Interviewer: The target is the bacterial AmmeMemoRadiSam system protein A, possibly a single domain of it: MKNQRLDKELIHLAKEAIREFFLKTPLLHKEEWIKQYPFLDQPKATFVTLMLNGQLRGCMGSLVAHRTLYDDLVSNAKAAAFKDPRFNPLSQEEFESIEVELSLLSEPQKLFYDSVENLKAKIHPNIDGVILHYGNHQATFLPQVWEQLPTFELFFEHLCAKAGVSVACLQDNAVIYTYKVDKIK

The starting minibinder is: MTLDELKEIAREMLKEGYTFREVIKFAYQTYRNNGSLTLLDFFKVYKLVSDYFKRRGDDEYKRYFFFSIR

Modelled complex:
Amino acid sequence: MKNQRLDKELIHLAKEAIREFFLKTPLLHKEEWIKQYPFLDQPKATFVTLMLNGQLRGCMGSLVAHRTLYDDLVSNAKAAAFKDPRFNPLSQEEFESIEVELSLLSEPQKLFYDSVENLKAKIHPNIDGVILHYGNHQATFLPQVWEQLPTFELFFEHLCAKAGVSVACLQDNAVIYTYKVDKIK
Amino acid sequence: MTLDELKEIAREMLKEGYTFREVIKFAYQTYRNNGSLTLLDFFKVYKLVSDYFKRRGDDEYKRYFFFSIR
């Protein structure tokens, strides 16, 4: 197809974005990348996940496609490496062993529900990424989180906690969005 | 360690002038290295720390968008 995604080149771009931090000279030239891979010029929301020795080392992303795939991927790769508050900034030694996983997000769709039971029936474990909005509180879990929190009850208890609210918000008009993820390793 | 103990340490770090990043890193690593703490406990501490900076009008906590729970 005309805009066929090249998974290896997306991973390479993410790694080059991180490598650029450690180099003294600019490495990435956006116009050259987009000329060679036009699909990078399309709006797309991404998450970049860094793994080191089989363990999470950083993960940052966007829920809204507010910039091109190129800009979002490059920004989130750097954020995952250097701005994830759970970890120190990635060292050059760590970078040499890092593994990159990418998640390309579909447009979130509002999920209408009239009870917690109804919501549970509509949520698809292991498939749906979920965004919770309640007042000024917001949180999301990527679909891979179902591997750690495999039931609706566990997943939503933790999602609400991440947003800083009680799971009772689901009975008080909390807004739920779902999205799908195309994972690239 | 208990959740209350972790909260107290986080509060002490905040009083001593540690940054948002420093306190969150400590809390996350303590959770990961301590079998008696749950991921839910970490999120409760994350909220405590975020609220501290929010009340001071310091928006540093907003620079950390959505991150994976792993």

All structures and outcomes here are predicted, not measured.

Would one expect K47Q+S68Q+I69N to bind less well than the starting design?

Designer: No, better binding is expected, so it becomes the template, the design later swaps build on. In binder helix 3, Q47 gains contact with target G164. In the tail, Q68 gives up serine's packing on target C59 and backbone hydrogen bond to R86, while N69 makes only glancing contacts. No single swap can take the credit.

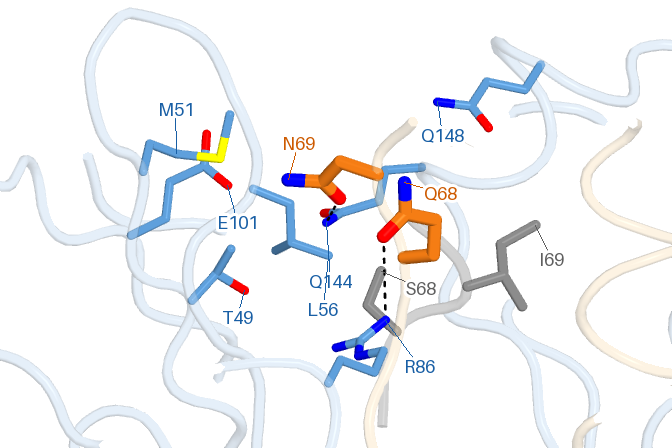
S68Q+I69N near target L56, R86 and Q144, with old side chains gray, new ones orange and target residues blue. Each close-up shows one of several predicted models, with close polar atoms joined by dashes; the description keeps to bonds found in a majority of the models.

Interviewer: How does R63Y compare with the template?

Designer: Predicted binding is weaker, so the template stays. In helix 4, tyrosine rests on target M60, which arginine only grazes, and binder F65 reaches target R86. The pose shifts, though, and these added contacts don't explain the decline.

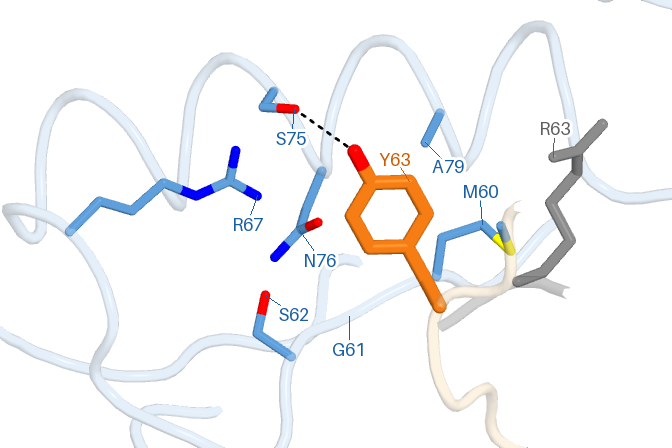
R63Y near target M60 and S75, with the old binder overlaid on the new pose.

Interviewer: Would F67Y be a step backward?

Designer: No, a predicted step forward, and we keep it. This tail residue trades packing on target C59, L142, Q144 and V145, and a backbone hydrogen bond to R86, for contact with Q138. Its new hydroxyl may suit more polar surroundings, but the contacts leave the gain unexplained.

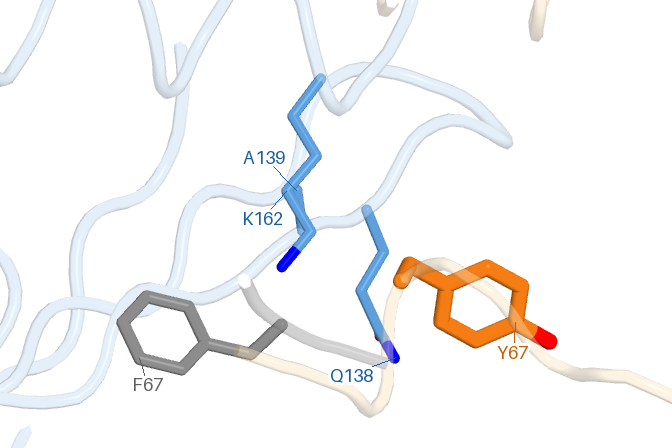
F67Y near target Q138 and K162, with the old binder overlaid on the new pose.

Interviewer: Which way, if any, would Y67F+N69D+R70F move binding?

Designer: Downward in the prediction, so we drop it. F67 leaves target Q138 for R86 and K162, D69 remains loosely engaged, and F70 moves from target L56 to V145 and Q148. Binder I24 also loses target R86. The decline fits a preference for tyrosine at 67, though the other swaps could contribute.

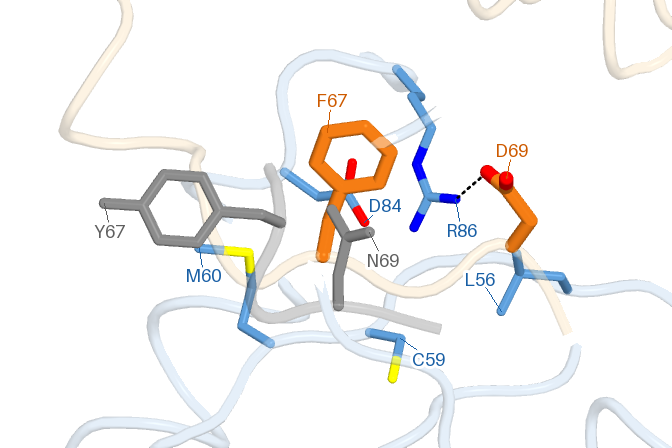
Y67F+N69D near target L56, C59 and R86, with the old binder overlaid on the new pose.

Interviewer: Is R21M+Q47N+R70M expected to bind less well?

Designer: Yes, predicted binding is far weaker, with no reliable pose, so the template stands. There, R21 in helix 2 hydrogen-bonds to the backbone of target F82, D84 and F87, which methionine's side chain cannot do. That is a plausible cause, although Q47's bond to target K162 and R70's packing on L56 are also at stake.

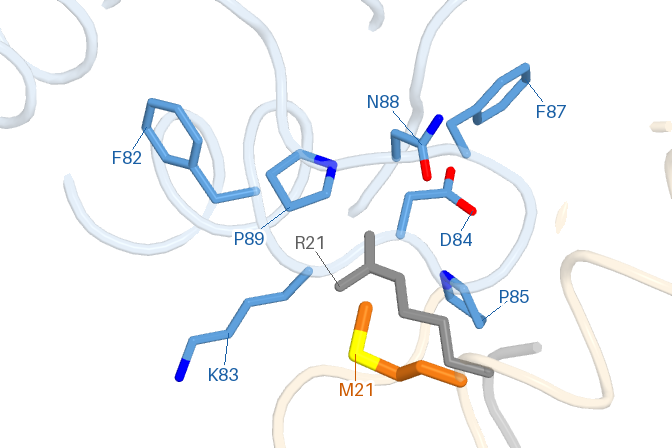
R21M beside target F82, D84 and F87.

Interviewer: Describe how D41S+F66K+R70I binds.

Designer: More tightly in the model, making it the new template. I70 leaves target L56 for F141 and V145, hydrophobic partners that suit isoleucine, and its backbone bonds to R86. K66 loses phenylalanine's packing on target R86 and K162, while position 41 stays off the interface. Binder Y67 gains a backbone bond with target G61, and N69 settles against F47 and L142, so the tail may be better seated.

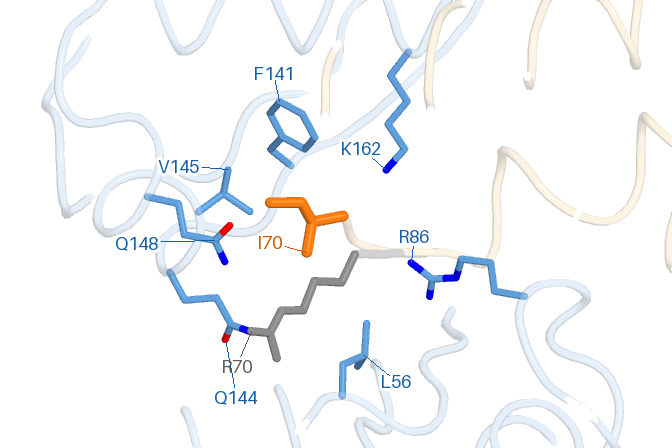
R70I near target L56, F141 and V145.

Interviewer: Would Y28N+L40V+Y64F set the binder back?

Designer: Yes, predicted binding worsens sharply and the pose becomes uncertain, so we discard it. In the template, Y28 lies against target R86 and F87, L40 against E157 and H158, and Y64 against K83 and P85. Each swap trims a packing side chain, and their effects can't be separated.

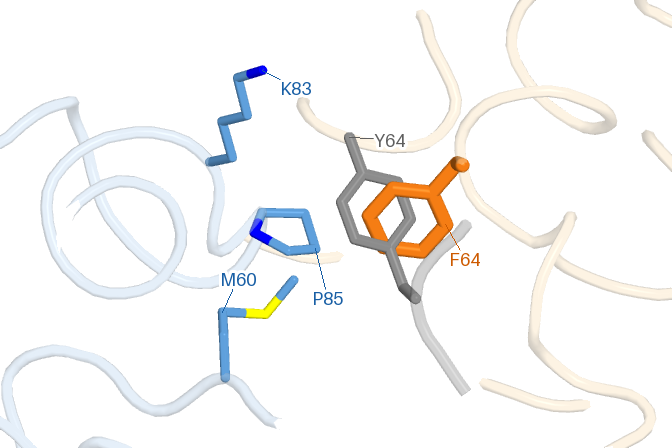
Y64F near target K83 and P85, with the variant overlaid on the earlier pose.

Interviewer: In what direction would Q47A+D51S+R63E take binding?

Designer: Upward, by prediction, and all the swaps carry forward. E63 forms a salt bridge with target K83, where arginine had no steady contact. A47 gives up glutamine's bond to the target K162 backbone, position 51 stays clear, and binder Y46 now leans on K162. Charge pairing is a likely contributor, though it isn't isolated.

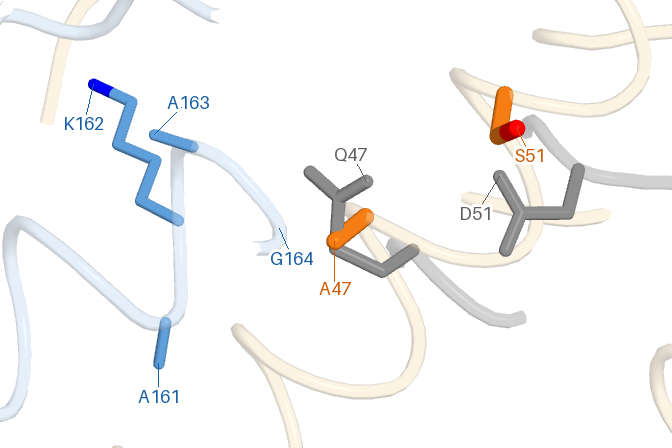
Q47A+D51S near target A161, K162 and G164.

Interviewer: Would one expect Y28Q to bind less well?

Designer: Yes, it is predicted to bind much more weakly, so tyrosine stays. Glutamine still touches target R86 but loses F87, and binder Y67 loses its backbone bond with target G61. This lone swap suggests that helix 2 needs a broad aromatic face here.

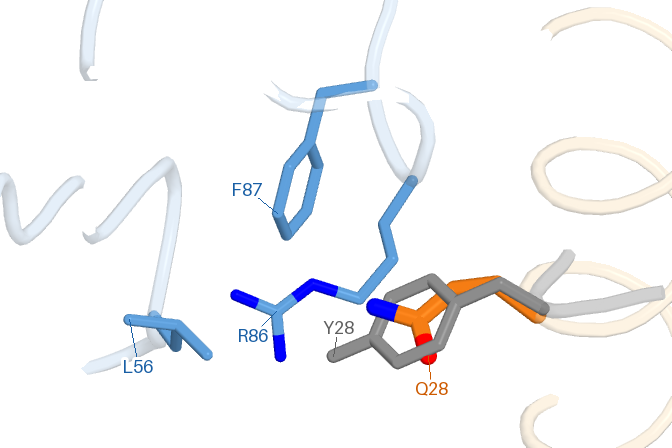
Y28Q beside target R86 and F87.

Interviewer: How does R21S+I24L+K25G compare?

Designer: It is predicted to bind far more weakly, with no dependable placement, and we leave it behind. In the template, I24 packs on target P85 and R86, and K25 hydrogen-bonds with P85 and N88. Serine is probably too short to replace R21, and glycine removes a side chain and may loosen the helix.

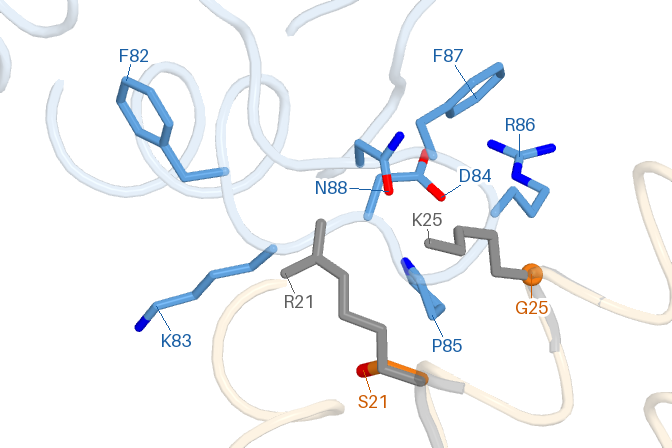
R21S+K25G near target D84, P85 and N88, with the variant overlaid on the earlier pose.

Interviewer: Is R21N+R32E+I70L a step backward?

Designer: Yes, a large predicted one, with no trustworthy pose, so the template holds. Asparagine lacks R21's reach, R32E replaces a hydrogen-bond partner of target Q55, and I70L reshapes a residue lying on target C59, L142 and V145. Replacing R21 is again a suspect, though never the only one.

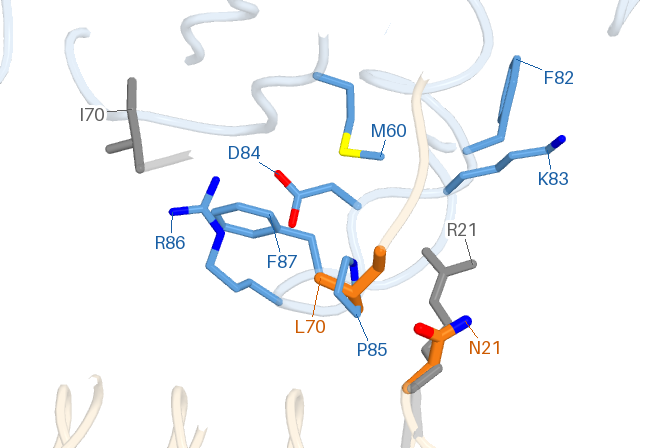
R21N+I70L near target F82, D84 and R86, with the variant overlaid on the earlier pose.

Interviewer: Where would A47S+K54G+N69D move binding?

Designer: It stays about level in the prediction, so we retain the template. S47 gains a hydrogen bond to the backbone of target A161, while G54 loses lysine's bond to N136. D69 preserves the backbone bond to target R86 and adds packing on C59 and L142. Gains and losses may cancel.

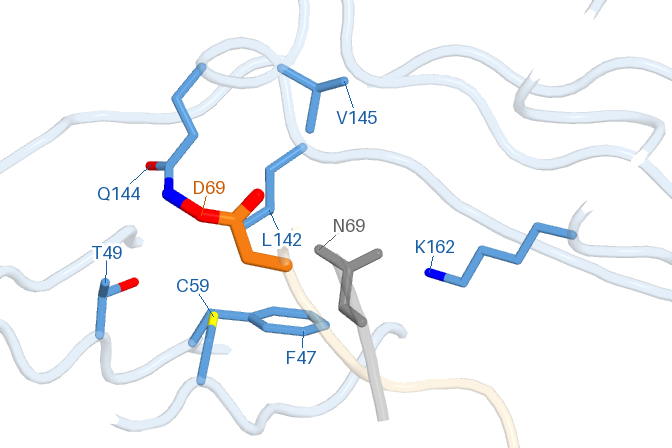
N69D near target C59, L142 and K162.

Interviewer: Is Y46E expected to bind less well?

Designer: No, better binding is predicted, and this becomes the template. Tyrosine in helix 3 packs on target K162, whereas glutamate only brushes it. Their opposite charges may help, but no salt bridge appears. Binder Q68 also gains packing on target F47 and takes over the G61 backbone bond from Y67.

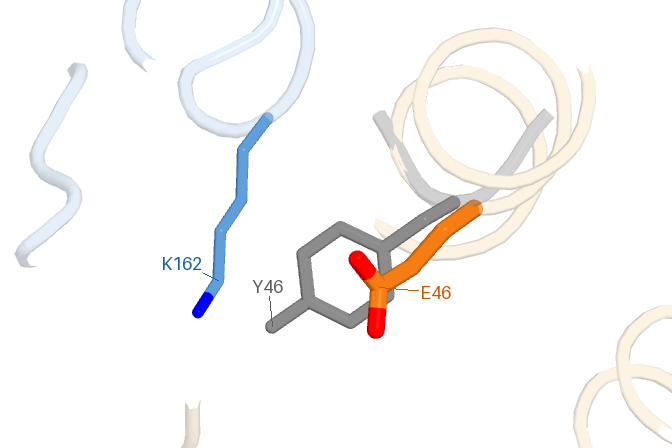
Y46E beside target K162.

Interviewer: Describe how F43Y binds.

Designer: More weakly in the model, so phenylalanine stays. Both rings in helix 3 contact target F141, H158, A161 and K162, but binder Y64 loses target K83, and Q68 its bond to Q138. Perhaps the hydroxyl fits poorly in this snug site.

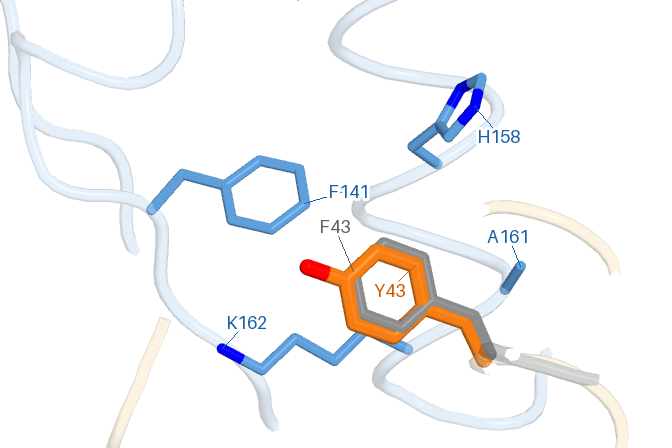
F43Y among target F141, H158, A161 and K162.

Interviewer: Would R21E+Y28W+F43L be a step backward?

Designer: Yes, predicted binding falls steeply, and we set it aside. E21 still touches target P85 but loses arginine's hydrogen bonds, as expected of an acid facing backbone carbonyls. W28 retains target R86 and F87, while the smaller L43 loses F141. Binder E46 gains a salt bridge to target K162, but E63 loses its own to K83.

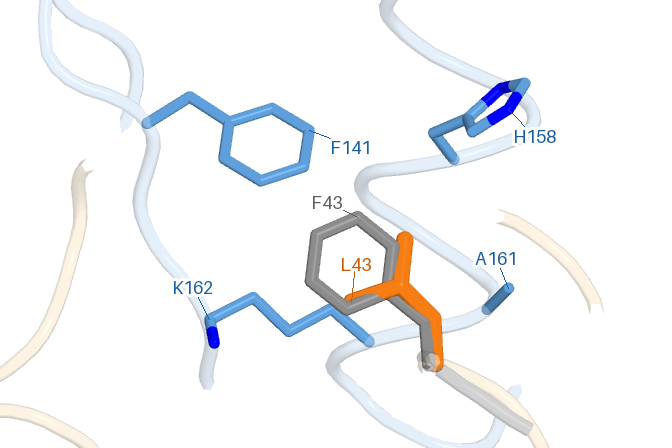
F43L among target F141, H158, A161 and K162.

Interviewer: Which way would K54L+Y64K+Q68T move binding?

Designer: Far downward in the prediction, with a shifted pose, so the template stays. L54 loses the bond to target N136, K64 leaves K83 for the K162 backbone, and T68 loses glutamine's bonds with G61 and Q138. The E63 salt bridge goes too. Lysine at 64 might be repelled by target K83, but the swaps can't be disentangled.

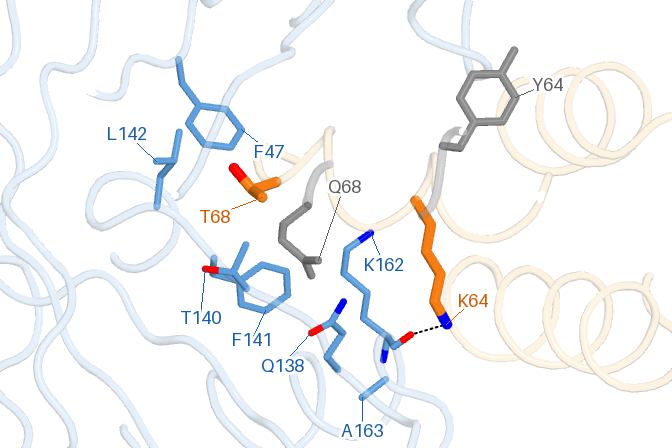
Q68T+Y64K near target F47, Q138 and K162, with the old binder overlaid on the new pose.

Interviewer: Which design is best overall?

Designer: The template reached with Y46E, which has a confidently modelled interface and is predicted to bind far better than the start: MTLDELKEIAREMLKEGYTFREVIKFAYQTYRNNGSLTLLSFFKVEALVSSYFKRRGDDEYKEYFKYQNI

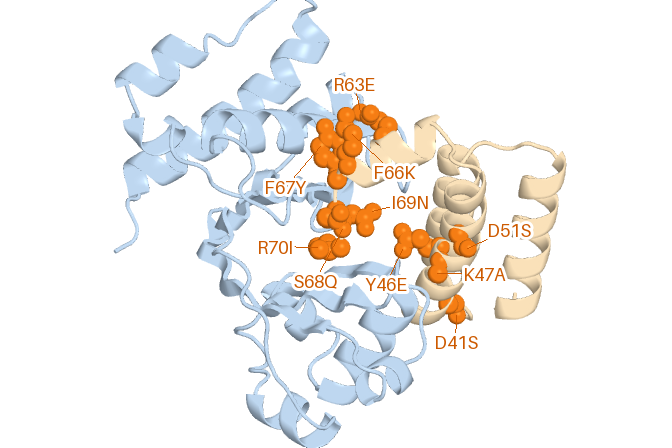
The whole final complex, with the target pale blue, the binder pale orange and side chains that differ from the start as orange spheres.

Interviewer: What does this target want from a binder?

Designer: The predictions favor a helix gripping the target from F82 to P89. Binder R21 supplies long-reaching hydrogen-bond donors, F20 and I24 hydrophobic packing on P85, K25 bonds to P85 and N88, and Y28 a ring against R86 and F87. On helix 3, they favor phenylalanine at 43 against target F141, with L39 and L40 beside H158. Acids at binder 46 and 63 suit the neighborhood of target K162 and K83. In the tail, they favor Y67 and Q68 for hydrogen bonding, and hydrophobic I70 against target F47, C59 and L142, though these contacts shift between designs.

They disfavor glutamine at binder 28 and tyrosine at 43 or 63. Every variant replacing R21 or Y64 also fares far worse, although always alongside other swaps.